# A nanobody against a Bacillota nucleotidyltransferase domain

We started from a nanobody modelled against a nucleotidyltransferase domain-containing protein from Bacillota.

Target: MPEASSDSRKNNSKARNTDLGEPISSLVHILSQVSEIERVILFGSRARGDHEERSDIDLAVDAPNMEIAKWDETCLLMAENSKTLLAIDLIWLQRAPNRLVQRIQSEGVIVFERENQSIH

Starting nanobody: QVQLQESGGGLVQAGGSLRLSCAASGRTDGISEVAWFRQTPGKEREFVAAIYLDDGSTLYADSVKGRLTISRGNAKNTVSLQMNVLKPDDTAVYYCAAFRESPYSAWLYWGQGTQVTVSS

Computed backbone of the complex, before any changes:
């Protein structure tokens, strides 16, 4: 169950994330605070539903305007604020090989999407 | 594909020393950074120290500067944390973390943790 913070500004993009559960919900929340990130996509065994309790957490980040320095900062932010000991695989969608992007698009579940009325 | 195992924790008197070790196994090529974090019950995990494996540069939290030293271990694929002049406030579970990176991905692995208890 999501616990949208009562003092969060209006992060309306979290409404569809209510079913994720921990630790994924907390990780997605961290990524949602990075303004350059437009979407977060869960993929791999957890998106397919064939994962084990100790399976990695595979997340892809859609951030077309992000610079490399910000990507590095985001990776560190995840490590510093993660509440899980599970391995986390974080993919920058714009830099990933085409076959991996296609796999993510075919099996992935969008777990955060930034609300934007002018750019889509 | 990377397993991390911490060792060297235990009970020590204030002012004493301990040496923690983190051993990596599995797909250890491509690990770019190893870090230590610590956590006390009811608090968030706190960064302690990191070492970059390409050039050996290090980073320390302010709370531990001058007392803790991170370095490569003597055994292959190990990193050590030398802890001197220990204080009761250093009591925590210490976790090793490893970052494995490529231009489009970051993969974060955690060890299981080792308890350090500093008595006064």
């Amino acid at each position: 169950m999501p616990e949208a913070s009562s003092d969060s500004r209006k992060n309306n993009s979290k409404a569809r994330n209510t079913d994720l559960g921990e630790p994924i919900s907390s990780l997605v929340h961290i990524l949602s605070q990075v303004s350059e990130i437009e979407r977060v996509i869960l993929f791999g065994s957890r998106a397919r539903g064939d994962h084990e309790e100790r399976s990695d957490i595979d997340l892809a980040v859609d951030a077309p305007n992000m610079e490399i320095a910000k990507w590095d900062e985001t990776c560190l932010l995840m490590a510093e604020n993660s509440k899980t000991l599970l391995a986390i695989d974080l993919i920058w969608l714009q830099r990933a090989p085409n076959r991996l992007v296609q796999r993510i698009q075919s099996e992935g579940v969008i777990v955060f999407e930034r609300e934007n009325q002018s750019i889509h | 594909q990377v397993q991390l195992q911490e060792s060297g924790g235990g009970l020590v008197q204030a002012g004493g020393s301990l040496r923690l070790s983190c051993a990596a196994s599995g797909r250890t090529d491509g690990i770019s950074e190893v870090a230590w974090f610590r956590q006390t019950p009811g608090k968030e995990r706190e960064f302690v120290a990191a070492i970059y494996l390409d050039d050996g540069s290090t980073l320390y939290a302010d709370s531990v500067k001058g007392r803790l030293t991170i370095s490569r271990g003597n055994a292959k694929n190990t990193v050590s944390l030398q802890m001197n002049v220990l204080k009761p406030d250093d009591t925590a579970v210490y976790y090793c973390a490893a970052f494995r990176e490529s231009p489009y991905s970051a993969w974060l692995y955690w060890g299981q943790g080792t308890q350090v208890t500093v008595s006064s």

Numbering is sequential along each chain, with no antibody scheme. All structures and outcomes here were computed, and none was tested by experiment.

The nanobody laid its CDR3 along a target strand. Its Tyr104, Ala106 and Leu108 made backbone hydrogen bonds with target Trp92, Leu90 and Ile88, respectively. Its framework residues Phe37 and Trp110 rested on target Ala79, and Tyr95 on target Leu85.

A script chose the edits, building each candidate on the best design so far, the current lead.

## CDR3 along the strand and helix

The first candidate, E101H/L108I, was predicted to improve binding. Binder His101 grazed target Cys75, whereas the glutamate had made no steady contact. Ile108 kept the backbone bond to target Ile88 and the packing on Ala79, though it packed less against Ile88. Isoleucine's branched shape may suit a strand, but the contacts did not explain the gain. This became the current lead.

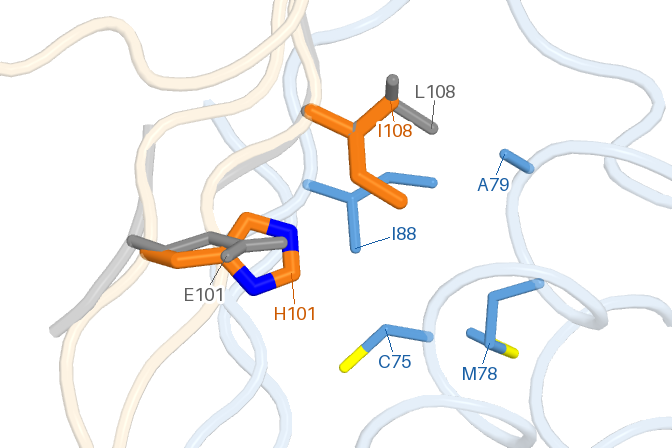
E101H/L108I near target Cys75, Met78, Ala79 and Ile88, with old side chains gray, new ones orange and target residues blue. Throughout, dashed lines are the polar contacts of just the one model drawn; the text goes by what most predictions agree on, which may be fewer bonds.

P103D/A106F brought a further predicted gain and was carried forward. Binder Ala106 had packed on target Cys75; phenylalanine also reached Trp71, plausibly covering more nonpolar surface. Asp103, like the proline, only brushed the target. Elsewhere, binder His101 gained a hydrogen bond to target Asp72, while Tyr104 slipped off target Ile91.

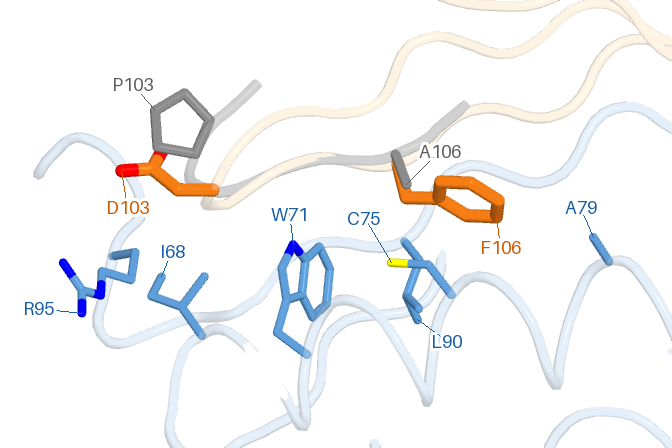
P103D/A106F near target Ile68, Trp71, Cys75, Leu90 and Arg95.

With D103L/Y104L, predicted binding was much weaker. Binder Leu103 packed on target Ile68, but Leu104 lost the tyrosine's contacts with target Ala96 and Pro97, and Phe106 left target Trp71. Leucine probably could not cover what the ring had covered.

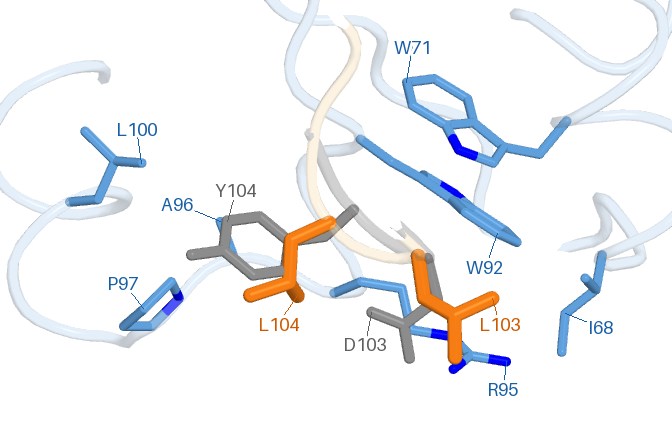
D103L/Y104L near target Ile68, Arg95, Ala96 and Pro97.

H101N/I108F was predicted to be damaging. Binder Asn101 lost the histidine's hydrogen bond to target Asp72 and its packing there and on Cys75. Phe108 kept isoleucine's partners, while Phe106 shifted from target Trp71 toward Leu90. Either edit could have been responsible.

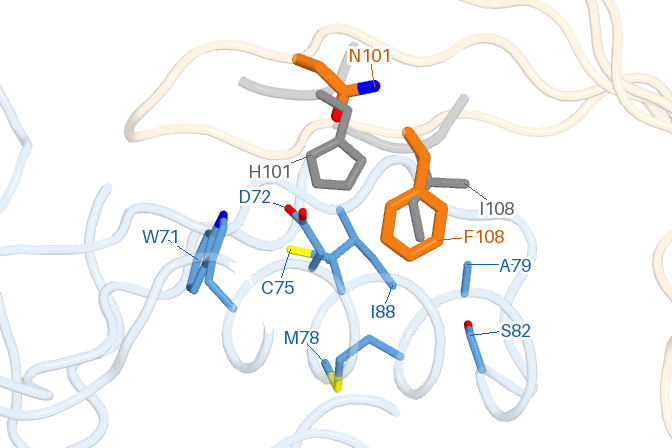
H101N/I108F near target Asp72, Cys75, Ala79 and Ile88.

F106I/I108L was predicted to impair binding. Both new binder residues kept their predecessors' partners and backbone bonds, although His101 lost its bond to target Asp72. Since both stayed hydrophobic, shape may have mattered, but the contacts gave no clear answer.

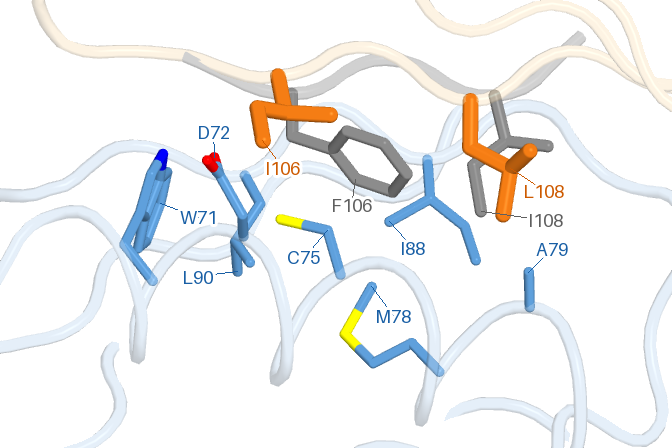
F106I/I108L near target Trp71, Cys75, Ala79, Ile88 and Leu90.

## The CDR3 base and the strand's outer face

F99L/Y109D was predicted to be tolerated, with no advantage. Binder Leu99 lost phenylalanine's packing on target Ala79, and Asp109 only skimmed Ala87, where tyrosine had packed. A new salt bridge from binder Asp103 to target Arg95 may have compensated. The current lead stayed.

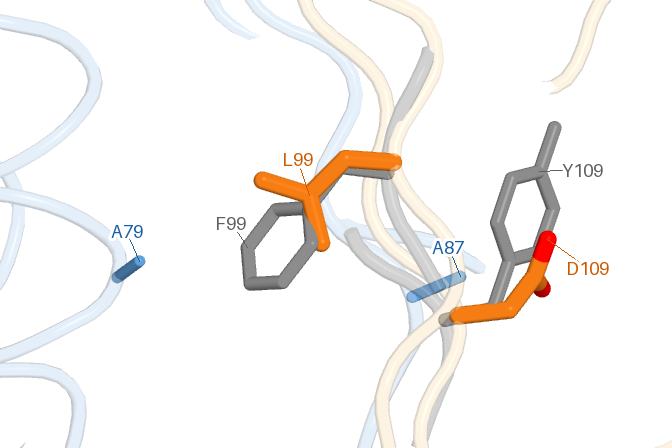
F99L/Y109D near target Ala79 and Ala87.

S102T/W107S was predicted to stabilize the complex and became the current lead. Binder Trp107 had lain against target Asp89; serine hydrogen-bonded to it, and a hydroxyl plausibly suits a carboxylate better than a bulky ring does. Thr102 lost a backbone hydrogen bond to target Trp71, and His101 its bond to Asp72. Meanwhile, binder Asp103 gained a backbone hydrogen bond with target Arg95, and Tyr104 returned to Ile91. Neither edit was tested alone.

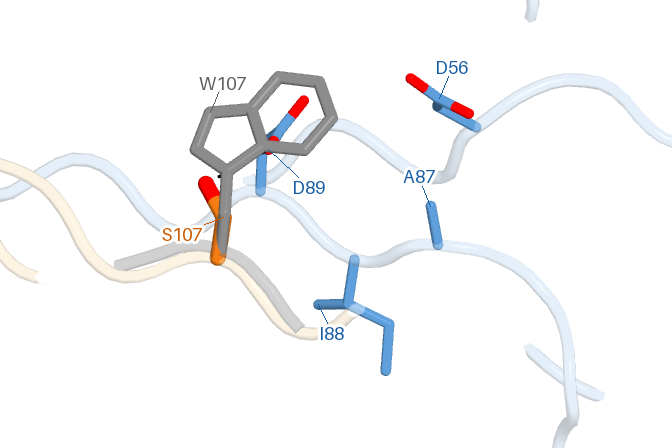
W107S near target Asp56, Ala87, Ile88 and Asp89.

## CDR1 and CDR2

V34M/D54G left predicted binding about the same. Neither binder position, in CDR1 and CDR2 respectively, steadily touched the target before or after.

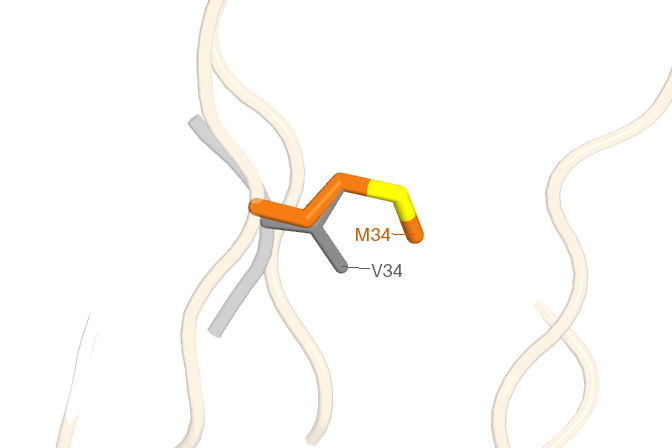
V34M, with no target residue close enough to draw.

S32N/V34M was likewise predicted to be neutral. Both CDR1 positions stayed off the target. Elsewhere, binder Arg45, Phe47 and His101 gained contacts while Tyr104 left target Ile91 and Leu100, to no net effect. Neither candidate was kept.

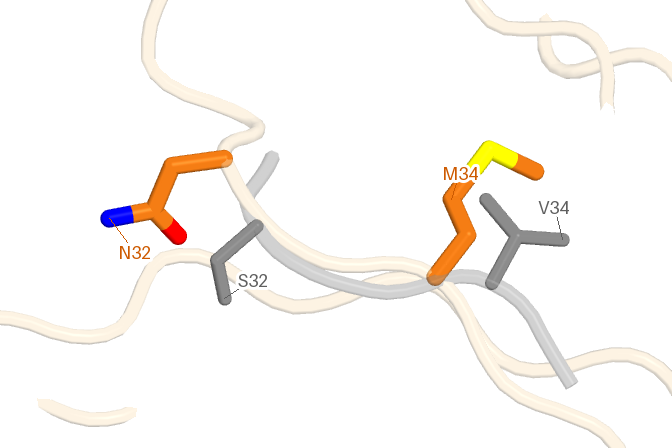
S32N/V34M, with no target residue near enough to show.

## The CDR3 tip and its neighbours

Y104D/I108K produced a large predicted loss, and no reliable pose emerged. In the current lead, binder Tyr104 lay against target Ile91, Arg95, Ala96, Pro97 and Leu100, and Ile108 against Met78, Ala79 and Ile88. Putting charges into these largely nonpolar sites was probably costly.

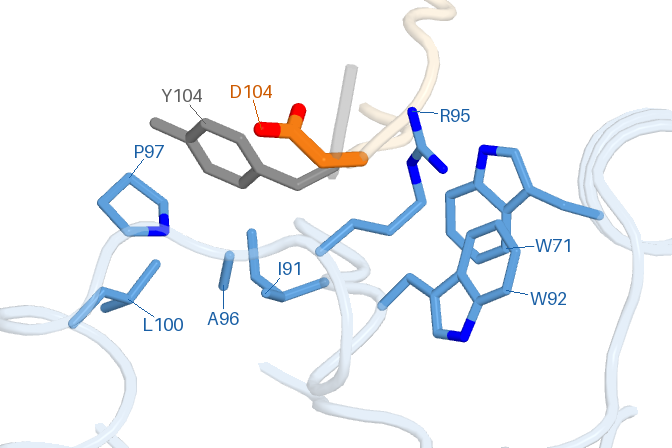
Y104D with target Ile91, Trp92, Arg95, Ala96, Pro97 and Leu100.

H101Y/Y104L was predicted to destabilize the complex severely. Binder Tyr101 made glancing contacts with target Trp71, Asp72 and Cys75, where histidine now had no steady ones. Leu104 kept the backbone bond but packed only on target Pro97. Both candidates carrying Leu104 had now fared badly, pointing toward the missing ring.

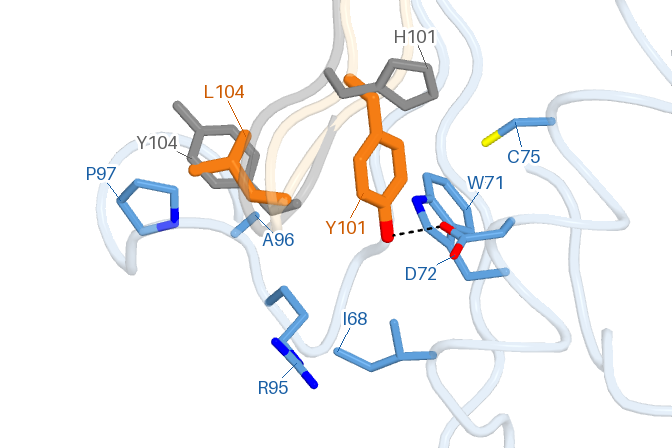
H101Y/Y104L near target Trp71, Asp72, Cys75, Arg95 and Pro97.

D103G/F106M made little difference to predicted binding and was not kept. Binder Gly103 lost the backbone bond with target Arg95. Met106 preserved the packing on target Cys75 and added Leu90, suggesting that a flexible hydrophobic chain could stand in for phenylalanine.

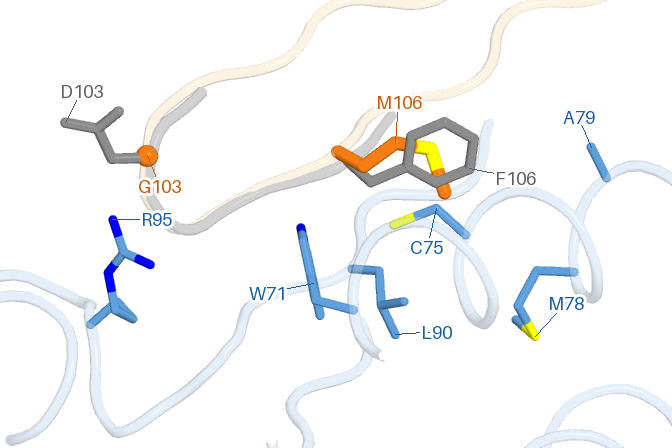
D103G/F106M near target Trp71, Cys75, Leu90 and Arg95.

Y104G/S107D was predicted to be highly damaging. Binder Gly104 retained the backbone bond to target Trp92 but none of tyrosine's packing. Asp107 replaced serine's hydrogen bond with a negative charge beside target Asp89. Lost packing and repulsion probably both contributed.

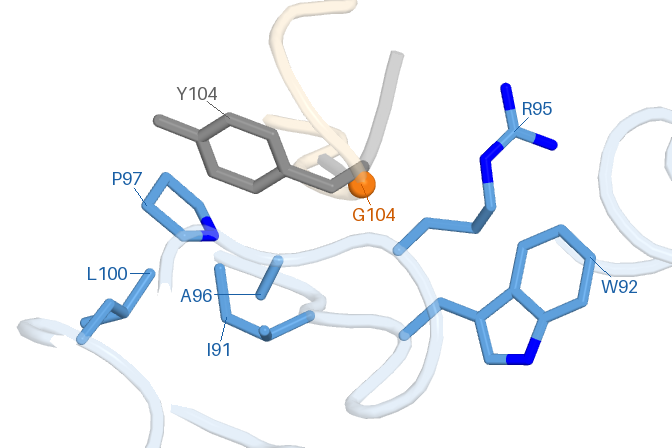
Y104G with target Ile91, Trp92, Arg95, Ala96, Pro97 and Leu100.

## Along the strand

S105G/Y109M gave a predicted loss. Binder position 105 lightly touched target Trp71, Leu90 and Ile91 before and after, and Met109 loosened tyrosine's contact with target Ala87. Asp109 had loosened it too without a net penalty, so glycine's flexibility was a possible, unproven cause.

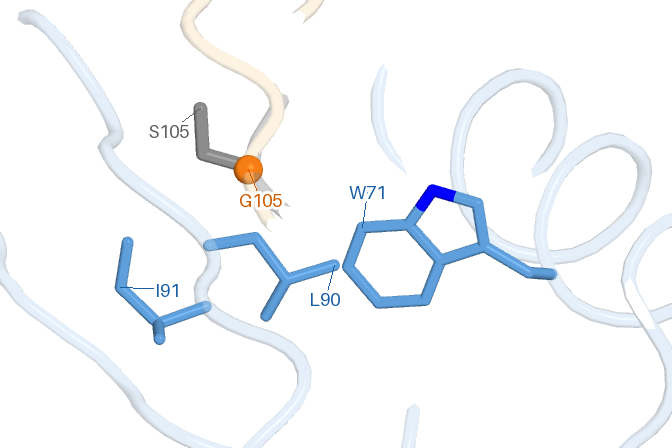
S105G near target Trp71, Leu90 and Ile91.

For F106L/I108D, predicted binding was far weaker, and the binder found no dependable placement. Leucine kept binder position 106 hydrophobic, so the likelier cause was a carboxylate where Ile108 had met target Met78, Ala79 and Ile88. That would fit the earlier result with lysine.

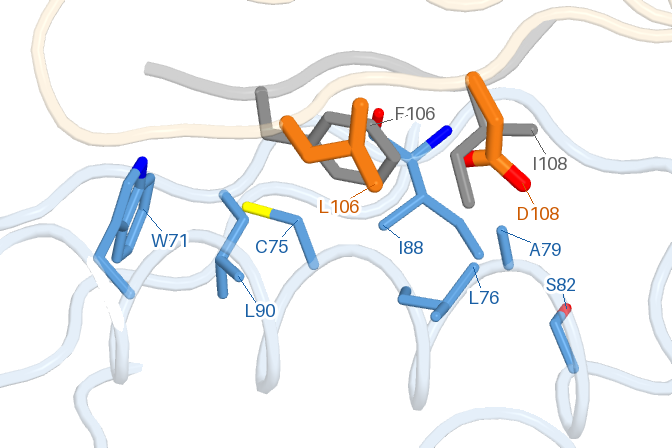
F106L/I108D laid onto the earlier design's pose, near target Cys75, Ala79, Ile88 and Leu90.

## The outer loops and the CDR3 tip

S32N/D54G was predicted to be tolerated, without benefit. Again, neither binder position reached the target. Binder His101 regained target Asp72 and Cys75, while Tyr104 lost Ile91 and Leu100.

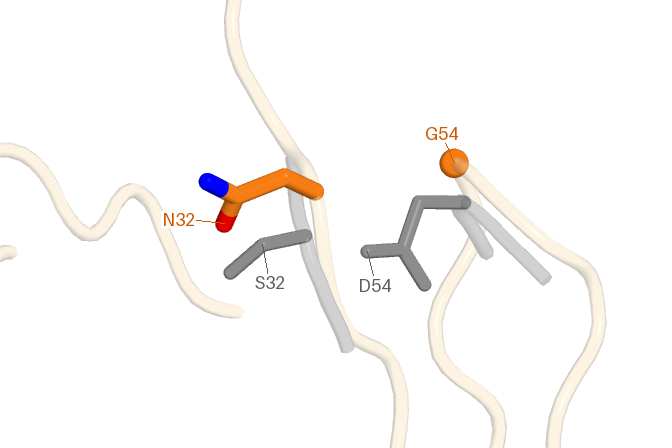
S32N/D54G, with no target residue close enough to draw.

Y104R/S107R was predicted to impair binding. Binder Arg104 kept the backbone bond but packed only on target Arg95, placing like charges together. Arg107 traded serine's hydrogen bond for salt bridges with target Asp56 and Asp89, and His101 regained Asp72. These may explain why the loss was milder than with other Tyr104 replacements.

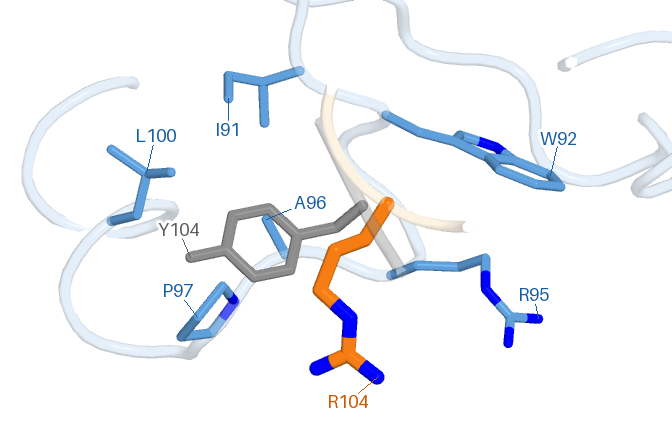
Y104R with target Ile91, Trp92, Arg95, Ala96, Pro97 and Leu100.

## What this target wants

The best design overall came from S102T/W107S and carried E101H/S102T/P103D/A106F/W107S/L108I. Its interface was confidently modelled, and its predicted binding was much stronger than the starting nanobody's.

Final nanobody: QVQLQESGGGLVQAGGSLRLSCAASGRTDGISEVAWFRQTPGKEREFVAAIYLDDGSTLYADSVKGRLTISRGNAKNTVSLQMNVLKPDDTAVYYCAAFRHTDYSFSIYWGQGTQVTVSS

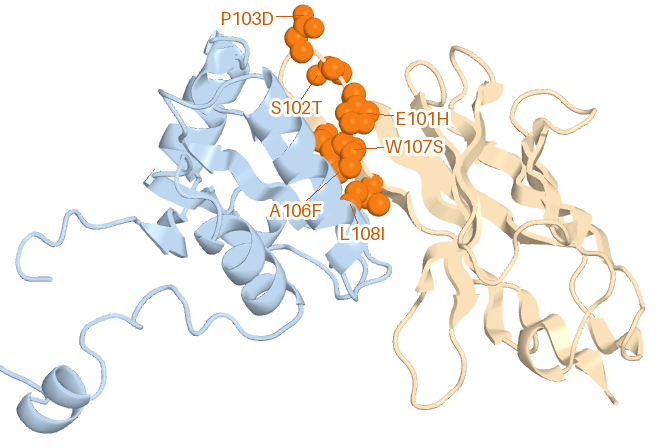
The whole final complex, with the target pale blue, the binder pale orange and side chains that differ from the start as orange spheres.

The predictions favored a CDR3 paired with the target strand through the backbone of binder positions 104, 106 and 108, with framework Tyr95 and Trp110 resting on target Leu85. Because edits came in pairs, each side-chain preference remains an inference.

At binder position 104, they favored tyrosine, spread from target Ile91 to Leu100; every candidate that replaced it had weaker predicted binding. Position 106 suited a sizeable hydrophobic side chain against target Cys75, phenylalanine or perhaps methionine. Position 108 suited isoleucine against target Met78, Ala79 and Ile88. At 107, they favored serine as a polar partner for target Asp89, with arginine left unresolved.

The predictions argued against shrinking Tyr104, placing charge at 104 or 108, setting an acid beside target Asp89, and possibly glycine at 105. The CDR1 and CDR2 edits, away from the target, offered no predicted gain.